# Editing a nanobody against the ribonuclease P protein

A phenylalanine projects from a helix of the ribonuclease P protein component from Alteromonadales, and the starting nanobody gathers hydrophobic side chains around it. Nearby lie an apolar strand surface and several lysines and arginines. Every structure and outcome here is a computed prediction, untested in the laboratory.

Target: MGENSFSRELRLLTPTHFEFVFKNATPAVSPNLTLLARHNDSPNPRLGITVAKKRVKKAHDRNRIKRIVRESFRNHQQSLPNIDIVVVGKSGLDKLSNQELFLVLSKLWKKLAKRCEKSQ

Starting nanobody: QVQLQESGGGLVQAGGSLRLSCAASGTGFRILIYGWYRQAPGKERELVASIFNNDTTDYADSVKGRFTISRDNAKNTVYLQMNSLKPEDTAVYYCAVIALFTRSLREIDEYWGQGTQVTVSS

In silico complex, binder last:
């Protein structure tokens, strides 16, 4: 638990957590990923990930994508407001390299943070 | 399941305008995001514009100020008004939606139309 692990308190785990975001989200959209966010009442930003099997068929690709999303989130955590974020995987996501994924996510976190500041 | 039908493409002279439409049909879902994408021959598909259900919009830098995305809630329809068209806007334009299914609070997915050709002659 003292590692750079993604703690349970930073995760969106239940259907109710996801519905909260989906009801009134601020989006950040790209061709292969969409982020949806909503201000929470938690002292931290929190993350949920959905990557459908029909979008990314190979389990190792889904696991790679989820790992990179979580790592990118941890690296940007200090610059994010207290928002619940759902990452939605889209077509072609598995074709992005690790470097491309980190670059896309970096841009999306920043866009999301800027937009959520204005909606406060 | 969600079905999408684009219309409004065609041939137009540079400087001209076109209005694309995309209607979503089916039951048991709520659309969270409408998007317009395009793909020119030999190029990657790119996001052109998107609109969320609270009317937050995004535009690609290359179309900002020239294209306007809008929607009609009553008809589950999204529009792309394309003004001041340039030859580099020539592409197949695709409608896409992110839909949430009402029976599951977590079941969310992306659906695509078949595309409509836009050709801008110089």
């Amino acid at each position: 638990m003292g590692e750079n692990s993604f703690s349970r308190e930073l995760r969106l785990l239940t259907p109710t957590h996801f519905e909260f975001v989906f009801k009134n989200a601020t989006p950040a959209v790209s061709p292969n990923l969409t982020l949806l966010a909503r201000h929470n009442d938690s002292p931290n930003p929190r993350l949920g990930i959905t990557v459908a099997k029909k979008r990314v068929k190979k389990a190792h690709d889904r696991n790679r994508i989820k790992r990179i999303v979580r790592e990118s989130f941890r690296n940007h955590q200090q610059s994010l407001p207290n928002i619940d974020i759902v990452v939605v995987g889209k077509s072609g996501l598995d074709k992005l390299s690790n470097q491309e994924l980190f670059l896309v996510l970096s841009k999306l976190w920043k866009k999301l943070a800027k937009r959520c500041e204005k909606s406060q | 399941q969600v079905q999408l039908q684009e219309s409004g493409g065609g041939l137009v002279q540079a400087g001209g305008s076109l209005r694309l439409s995309c209607a979503a049909s089916g039951t048991g879902f709520r659309i969270l995001i409408y998007g317009w994408y395009r793909q020119a021959p030999g190029k990657e598909r790119e996001l052109v514009a998107s609109i969320f259900n609270n009317d937050t919009t995004d535009y690609a830098d290359s179309v900002k100020g020239r294209f306007t995305i809008s929607r009609d809630n009553a008809k589950n329809t999204v529009y792309l008004q394309m003004n001041s068209l340039k030859p580099e806007d020539t592409a197949v334009y695709y409608c896409a939606v992110i839909a949430l299914f009402t029976r599951s609070l977590r079941e969310i997915d992306e659906y695509w139309g078949q595309g409509t050709q836009v050709t801008v002659s110089s």

Residues are numbered sequentially along each chain, not by an antibody scheme. Each step applies one or more edits to the incumbent, the best design so far, and compares the result with it.

## Step 1: L32E, F52W and L100F

The binder's L32 (CDR1) and L100 (CDR3) both rest against that phenylalanine, target F22, while F52 (CDR2) lies on target A25 and P27.

The variant ranks far lower and yields no reliable pose. A charge beside an aromatic ring may be costly, or the larger rings may crowd the interface, but the edits cannot be judged separately.

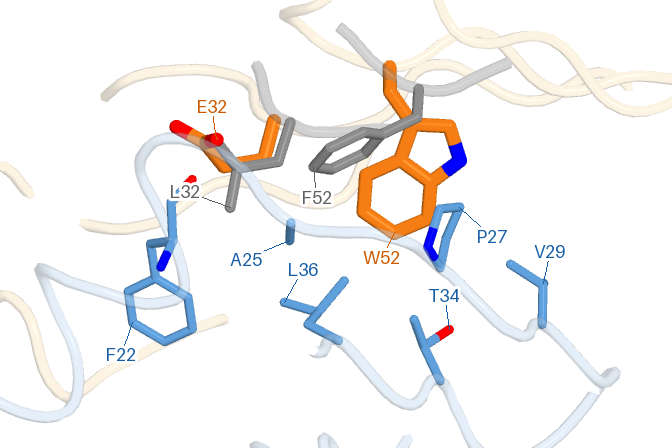
F52W and L32E near target F22, A25 and P27, with old side chains gray, new ones orange and target residues blue. Dashes in these pictures mark polar contacts in a single prediction; the text follows the consensus of the predictions, so the two can differ.

## Step 2: R106Y

In CDR3, R106 leans on P15 and F18 of the target helix.

The edit is predicted to be harmless but brings no gain, so the incumbent stays. Tyrosine keeps those contacts and hydrogen-bonds to the backbone of target L13. The position seems to need packing surface more than positive charge.

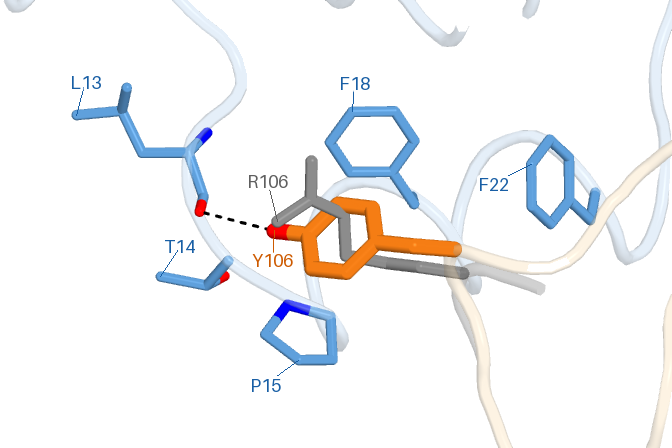
R106Y beside target L13, P15 and F18.

## Step 3: N54D, D58L and L100R

In CDR2, N54 grazes target A25, and D58 forms salt bridges with target K111 and R115. L100 sits against target F22.

The calculation strongly disfavors this set and cannot place the binder with confidence. Leucine cannot form salt bridges and arginine brings charge to an apolar contact, so either could be responsible, as could N54D.

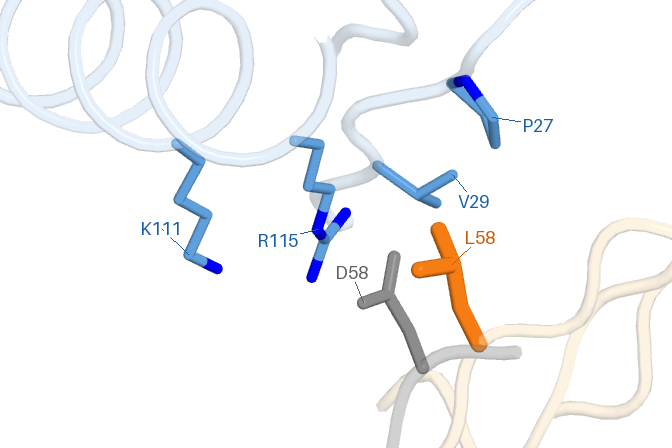
D58L near target K111 and R115.

## Step 4: S50Y and E110H

S50 in CDR2 only brushes target V29. E110 in CDR3 packs and pairs with target K90, while its backbone hydrogen-bonds to target R55.

This pair ranks lower, with no dependable pose. Histidine gives up a negative charge in a basic neighborhood, and tyrosine may not fit where serine does.

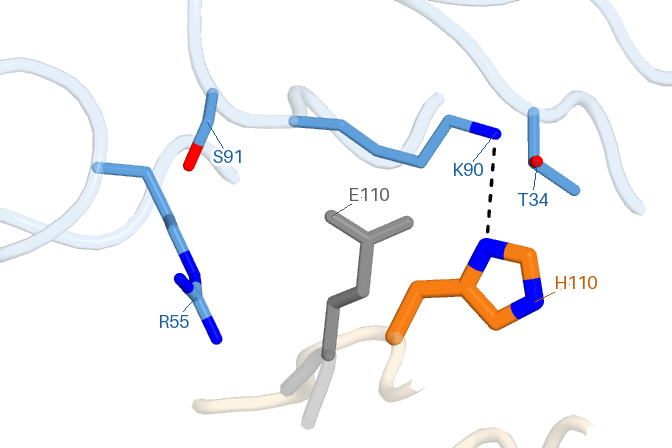
E110H near target R55, K90 and S91.

## Step 5: D109Q

The CDR3 residue D109 makes salt bridges with K54 and R55 in a target loop.

The ranking hardly moves, and the edit is not kept. Glutamine only skims those residues, but the binder's E110 switches its salt bridge from target K90 to R55 and hydrogen-bonds to target S91. The neighboring acid may be compensating.

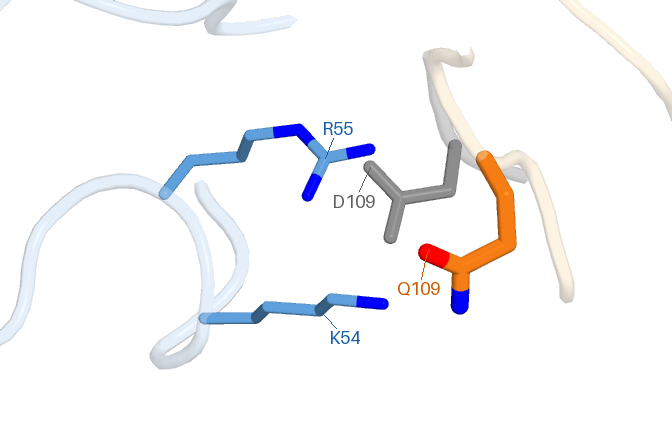
D109Q beside target K54 and R55.

## Step 6: I98L

I98 in CDR3 rests on T34, in a target strand.

This edit is predicted to be helpful, and the variant becomes the incumbent. Leucine touches the same threonine, so the contacts do not explain the gain. Moving the branch one carbon farther from the backbone may simply allow an easier fit.

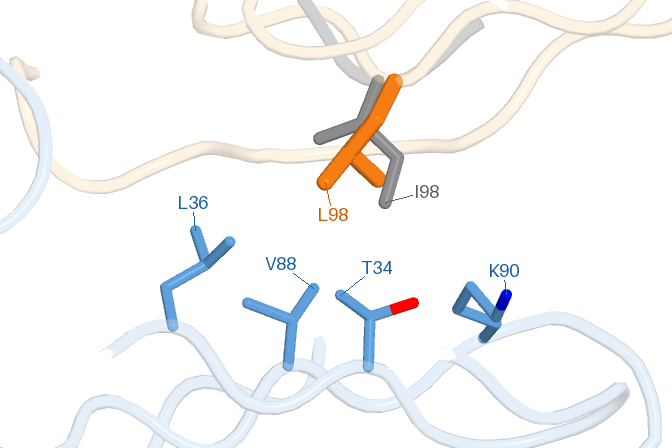
I98L near target T34, L36 and V88.

## Step 7: F52A, D58E and L105G

In the new incumbent, F52 covers target A25, P27 and L36, D58 pairs with target R115, and L105 in CDR3 meets target P15.

The combination ranks much lower and has no trustworthy pose. It strips away hydrophobic surface, and glycine may also loosen CDR3, but this step alone cannot assign blame.

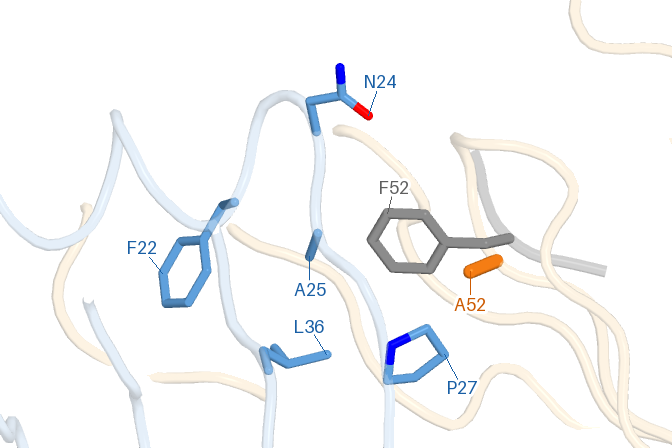
F52A near target A25, P27 and L36.

## Step 8: D58N, D109E and Y111G

D58 is salt-bridged to target R115 and D109 to target K54 and R55. Y111 in CDR3 hydrogen-bonds to that same K54.

Together the edits are predicted to be very harmful. N58 offers R115 only a hydrogen bond, E109 pairs with K54 alone, and G111 barely reaches R55. The binder's E110 again trades K90 for R55. Since step 5 tolerates both that trade and a neutral residue at 109, suspicion falls more on the lost charge at 58 or the lost tyrosine.

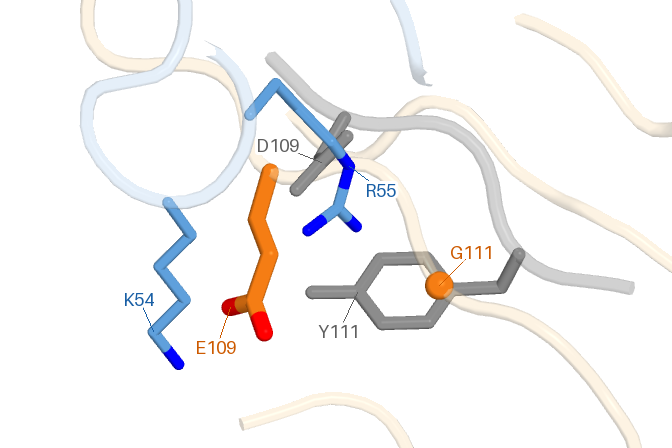
D109E and Y111G beside target K54 and R55.

## Step 9: I33L, N53S and T56N

I33 in CDR1 lightly touches target P27, V29, T34 and L36. In CDR2, N53 grazes target F22 and K23, and T56 has no consistent partner.

The calculation favors this variant, and all three edits carry forward. L33 settles against P27, S53 stays in faint contact with F22, and N56 just reaches target A25, T26, P27 and R115. Firmer packing on the proline and a longer polar side chain at 56 could both contribute, though neither is tested alone.

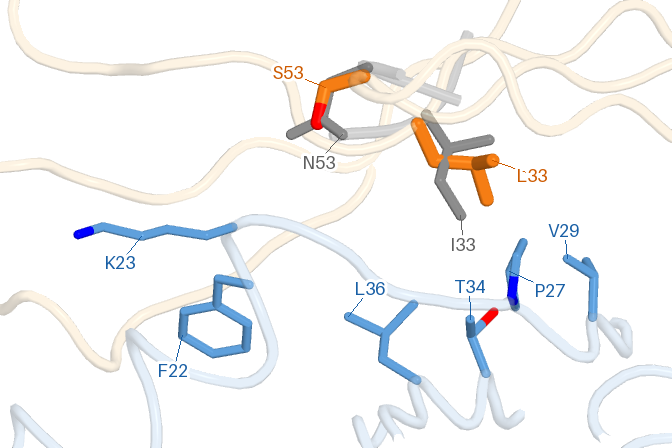
I33L and N53S near target F22, K23, P27 and V29.

## Step 10: D58E

D58 now pairs with target K111 and lies against target R115.

The variant ranks level with the incumbent, which remains in place. Glutamate forms salt bridges with both residues, and the binder's F52 and N56 pick up packing on target F22 and P27, respectively. Either acid appears to serve, and added contacts need not improve a design.

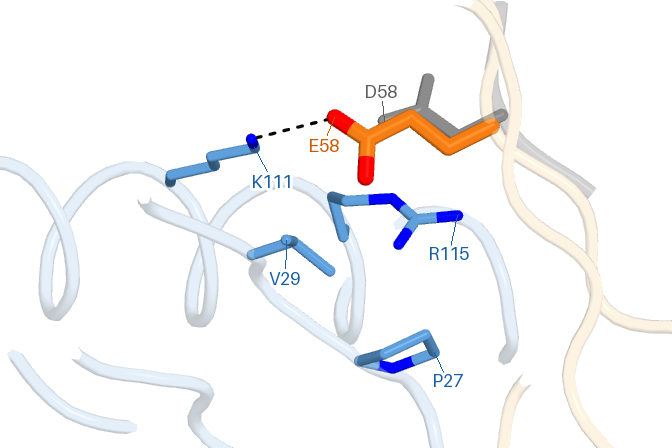
D58E beside target K111 and R115.

## Step 11: L32I and F52A

L32 rests on target F22, and F52 spreads across target N24, A25, P27 and L36.

The pair ranks higher and gives a new incumbent. I32 keeps F22 and also reaches L36, while A52 touches just P27. Removing the ring may let isoleucine take over the L36 contact, in which case the edits work together. With F52A and D58E each now tolerated, L105G becomes the main suspect in step 7, although the surrounding sequence has changed since.

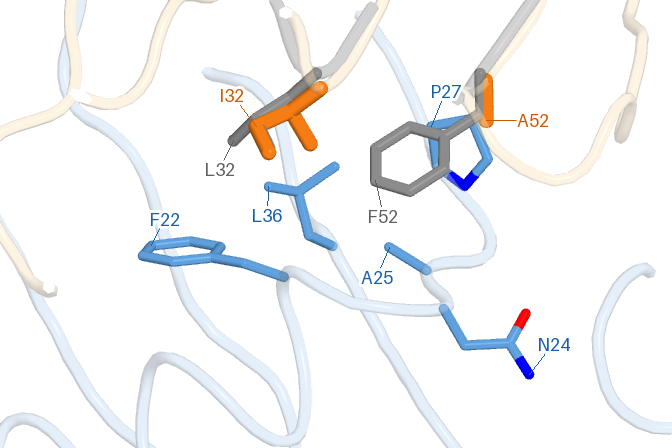
F52A and L32I near target F22, P27 and L36.

## Step 12: I32L, I108W and Y111G

I32 contacts target F22 and L36, I108 in CDR3 sits against target F22 and V88, and Y111 hydrogen-bonds to target K54.

These edits are heavily disfavored by the calculation. L32 loses L36, and G111 makes no lasting contact. W108 leaves F22 for target T50, A52, R55, V88, G89 and K90, hydrogen-bonding to T50. Meanwhile the binder's L98 slips from target T34 to V88, and E110 loses its salt bridge with K90. The bulky ring may disturb more than it adds, but Y111G, shared with step 8, is also a plausible cause.

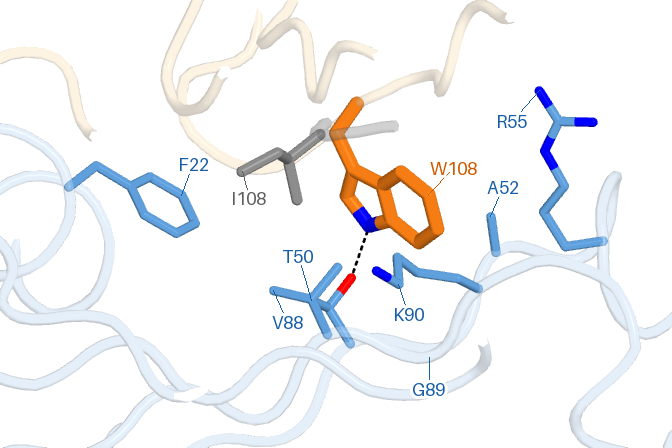
I108W among target F22, T50, R55, V88 and K90.

## Step 13: A52D and E110K

The binder's A52 touches target P27, while E110 engages target K90 and R55.

The design falls far down the ranking. Its pose shifts: D52 still meets P27, but K110 has no stable partner, I32 leaves target F22, and the CDR2 hydrogen bonds rearrange. Lysine is probably repelled by the basic residues around it, which would fit the loss of the same acid in step 4. An aspartate against proline may add to the cost.

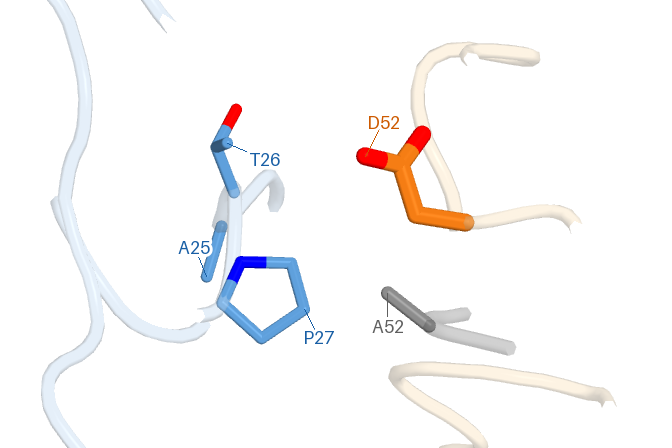
A52D near target A25, T26 and P27.

## Step 14: T57V

T57 in CDR2 hydrogen-bonds through its backbone to target R115.

The calculation is indifferent to this edit, so threonine stays. Valine preserves the bond, as expected for a similarly shaped residue when the main chain makes the contact.

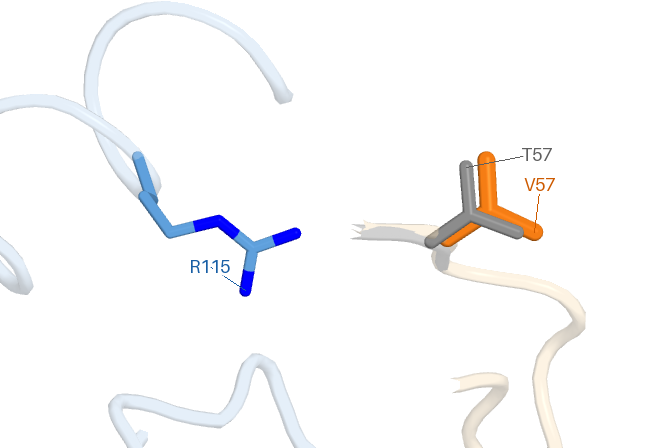
T57V beside target R115.

## Step 15: R106F

Here R106 lies on target F18 and hydrogen-bonds to the backbone of target L13.

Predicted to be neither helpful nor harmful, the edit is set aside. Phenylalanine loses the hydrogen bond but packs against target T14, P15 and F18. As in step 2, an aromatic ring seems an even trade for arginine.

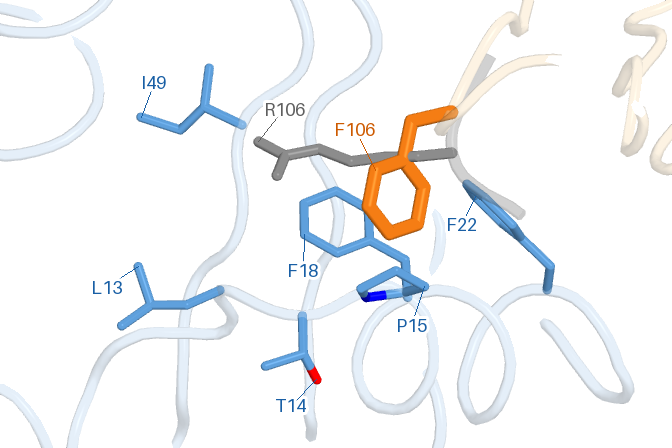
R106F near target L13, T14, P15 and F18.

## Step 16: L33Y and L105I

L33 rests on target P27, and L105 on target P15 and E19.

The variant ranks about the same, leaving the incumbent unchanged. Y33 extends over target P27, V29, T34 and L36 and hydrogen-bonds to T34, while I105 adds target F18 and F22. However, the binder's L98 loses T34 and Y111 loses its bond to target K54, so gains and losses may cancel.

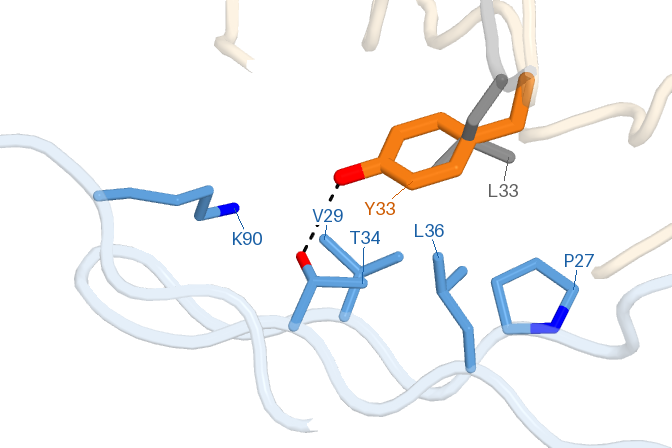
L33Y near target P27, V29, T34 and L36.

## The best design

The incumbent from step 11 is the best overall. It carries L32I, I33L, F52A, N53S, T56N and I98L, ranks far higher than the start, and has a confidently predicted interface.

Final nanobody: QVQLQESGGGLVQAGGSLRLSCAASGTGFRIILYGWYRQAPGKERELVASIASNDNTDYADSVKGRFTISRDNAKNTVYLQMNSLKPEDTAVYYCAVLALFTRSLREIDEYWGQGTQVTVSS

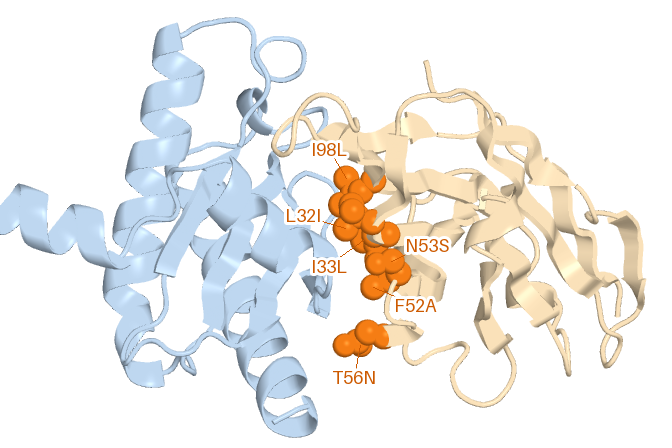
The final complex, with the target pale blue, the binder pale orange and side chains that differ from the start as orange spheres.

## What this target wants

The predictions favor medium-sized aliphatic side chains around target F22, supplied by the binder's I32, L100 and I108. Along the target strands, they favor L98 against T34 and, at P27, L33 with a small residue at 52, modelled together with I32. On the helix, leucine or isoleucine serves at binder position 105, and arginine or an aromatic ring at 106.

The basic target residues call for polar partners: either acid at binder position 58 for K111 and R115, glutamate at 110 for K90, and probably tyrosine at 111 for K54. The charge at 109 appears dispensable. In the final model, the binder's N54 hydrogen-bonds to target N24 and A25, its N56 does so to target T26 and R115, and its R30 pairs with target E19.

The calculations argue against charges at binder positions 32, 52 and 100, tryptophan at 52 or 108, glycine at 105 or 111, and removing the acid at 58 or 110. Each warning comes from combined edits, so each remains an inference. Overall, the predictions favor modest reshaping of side chains over simply adding contacts.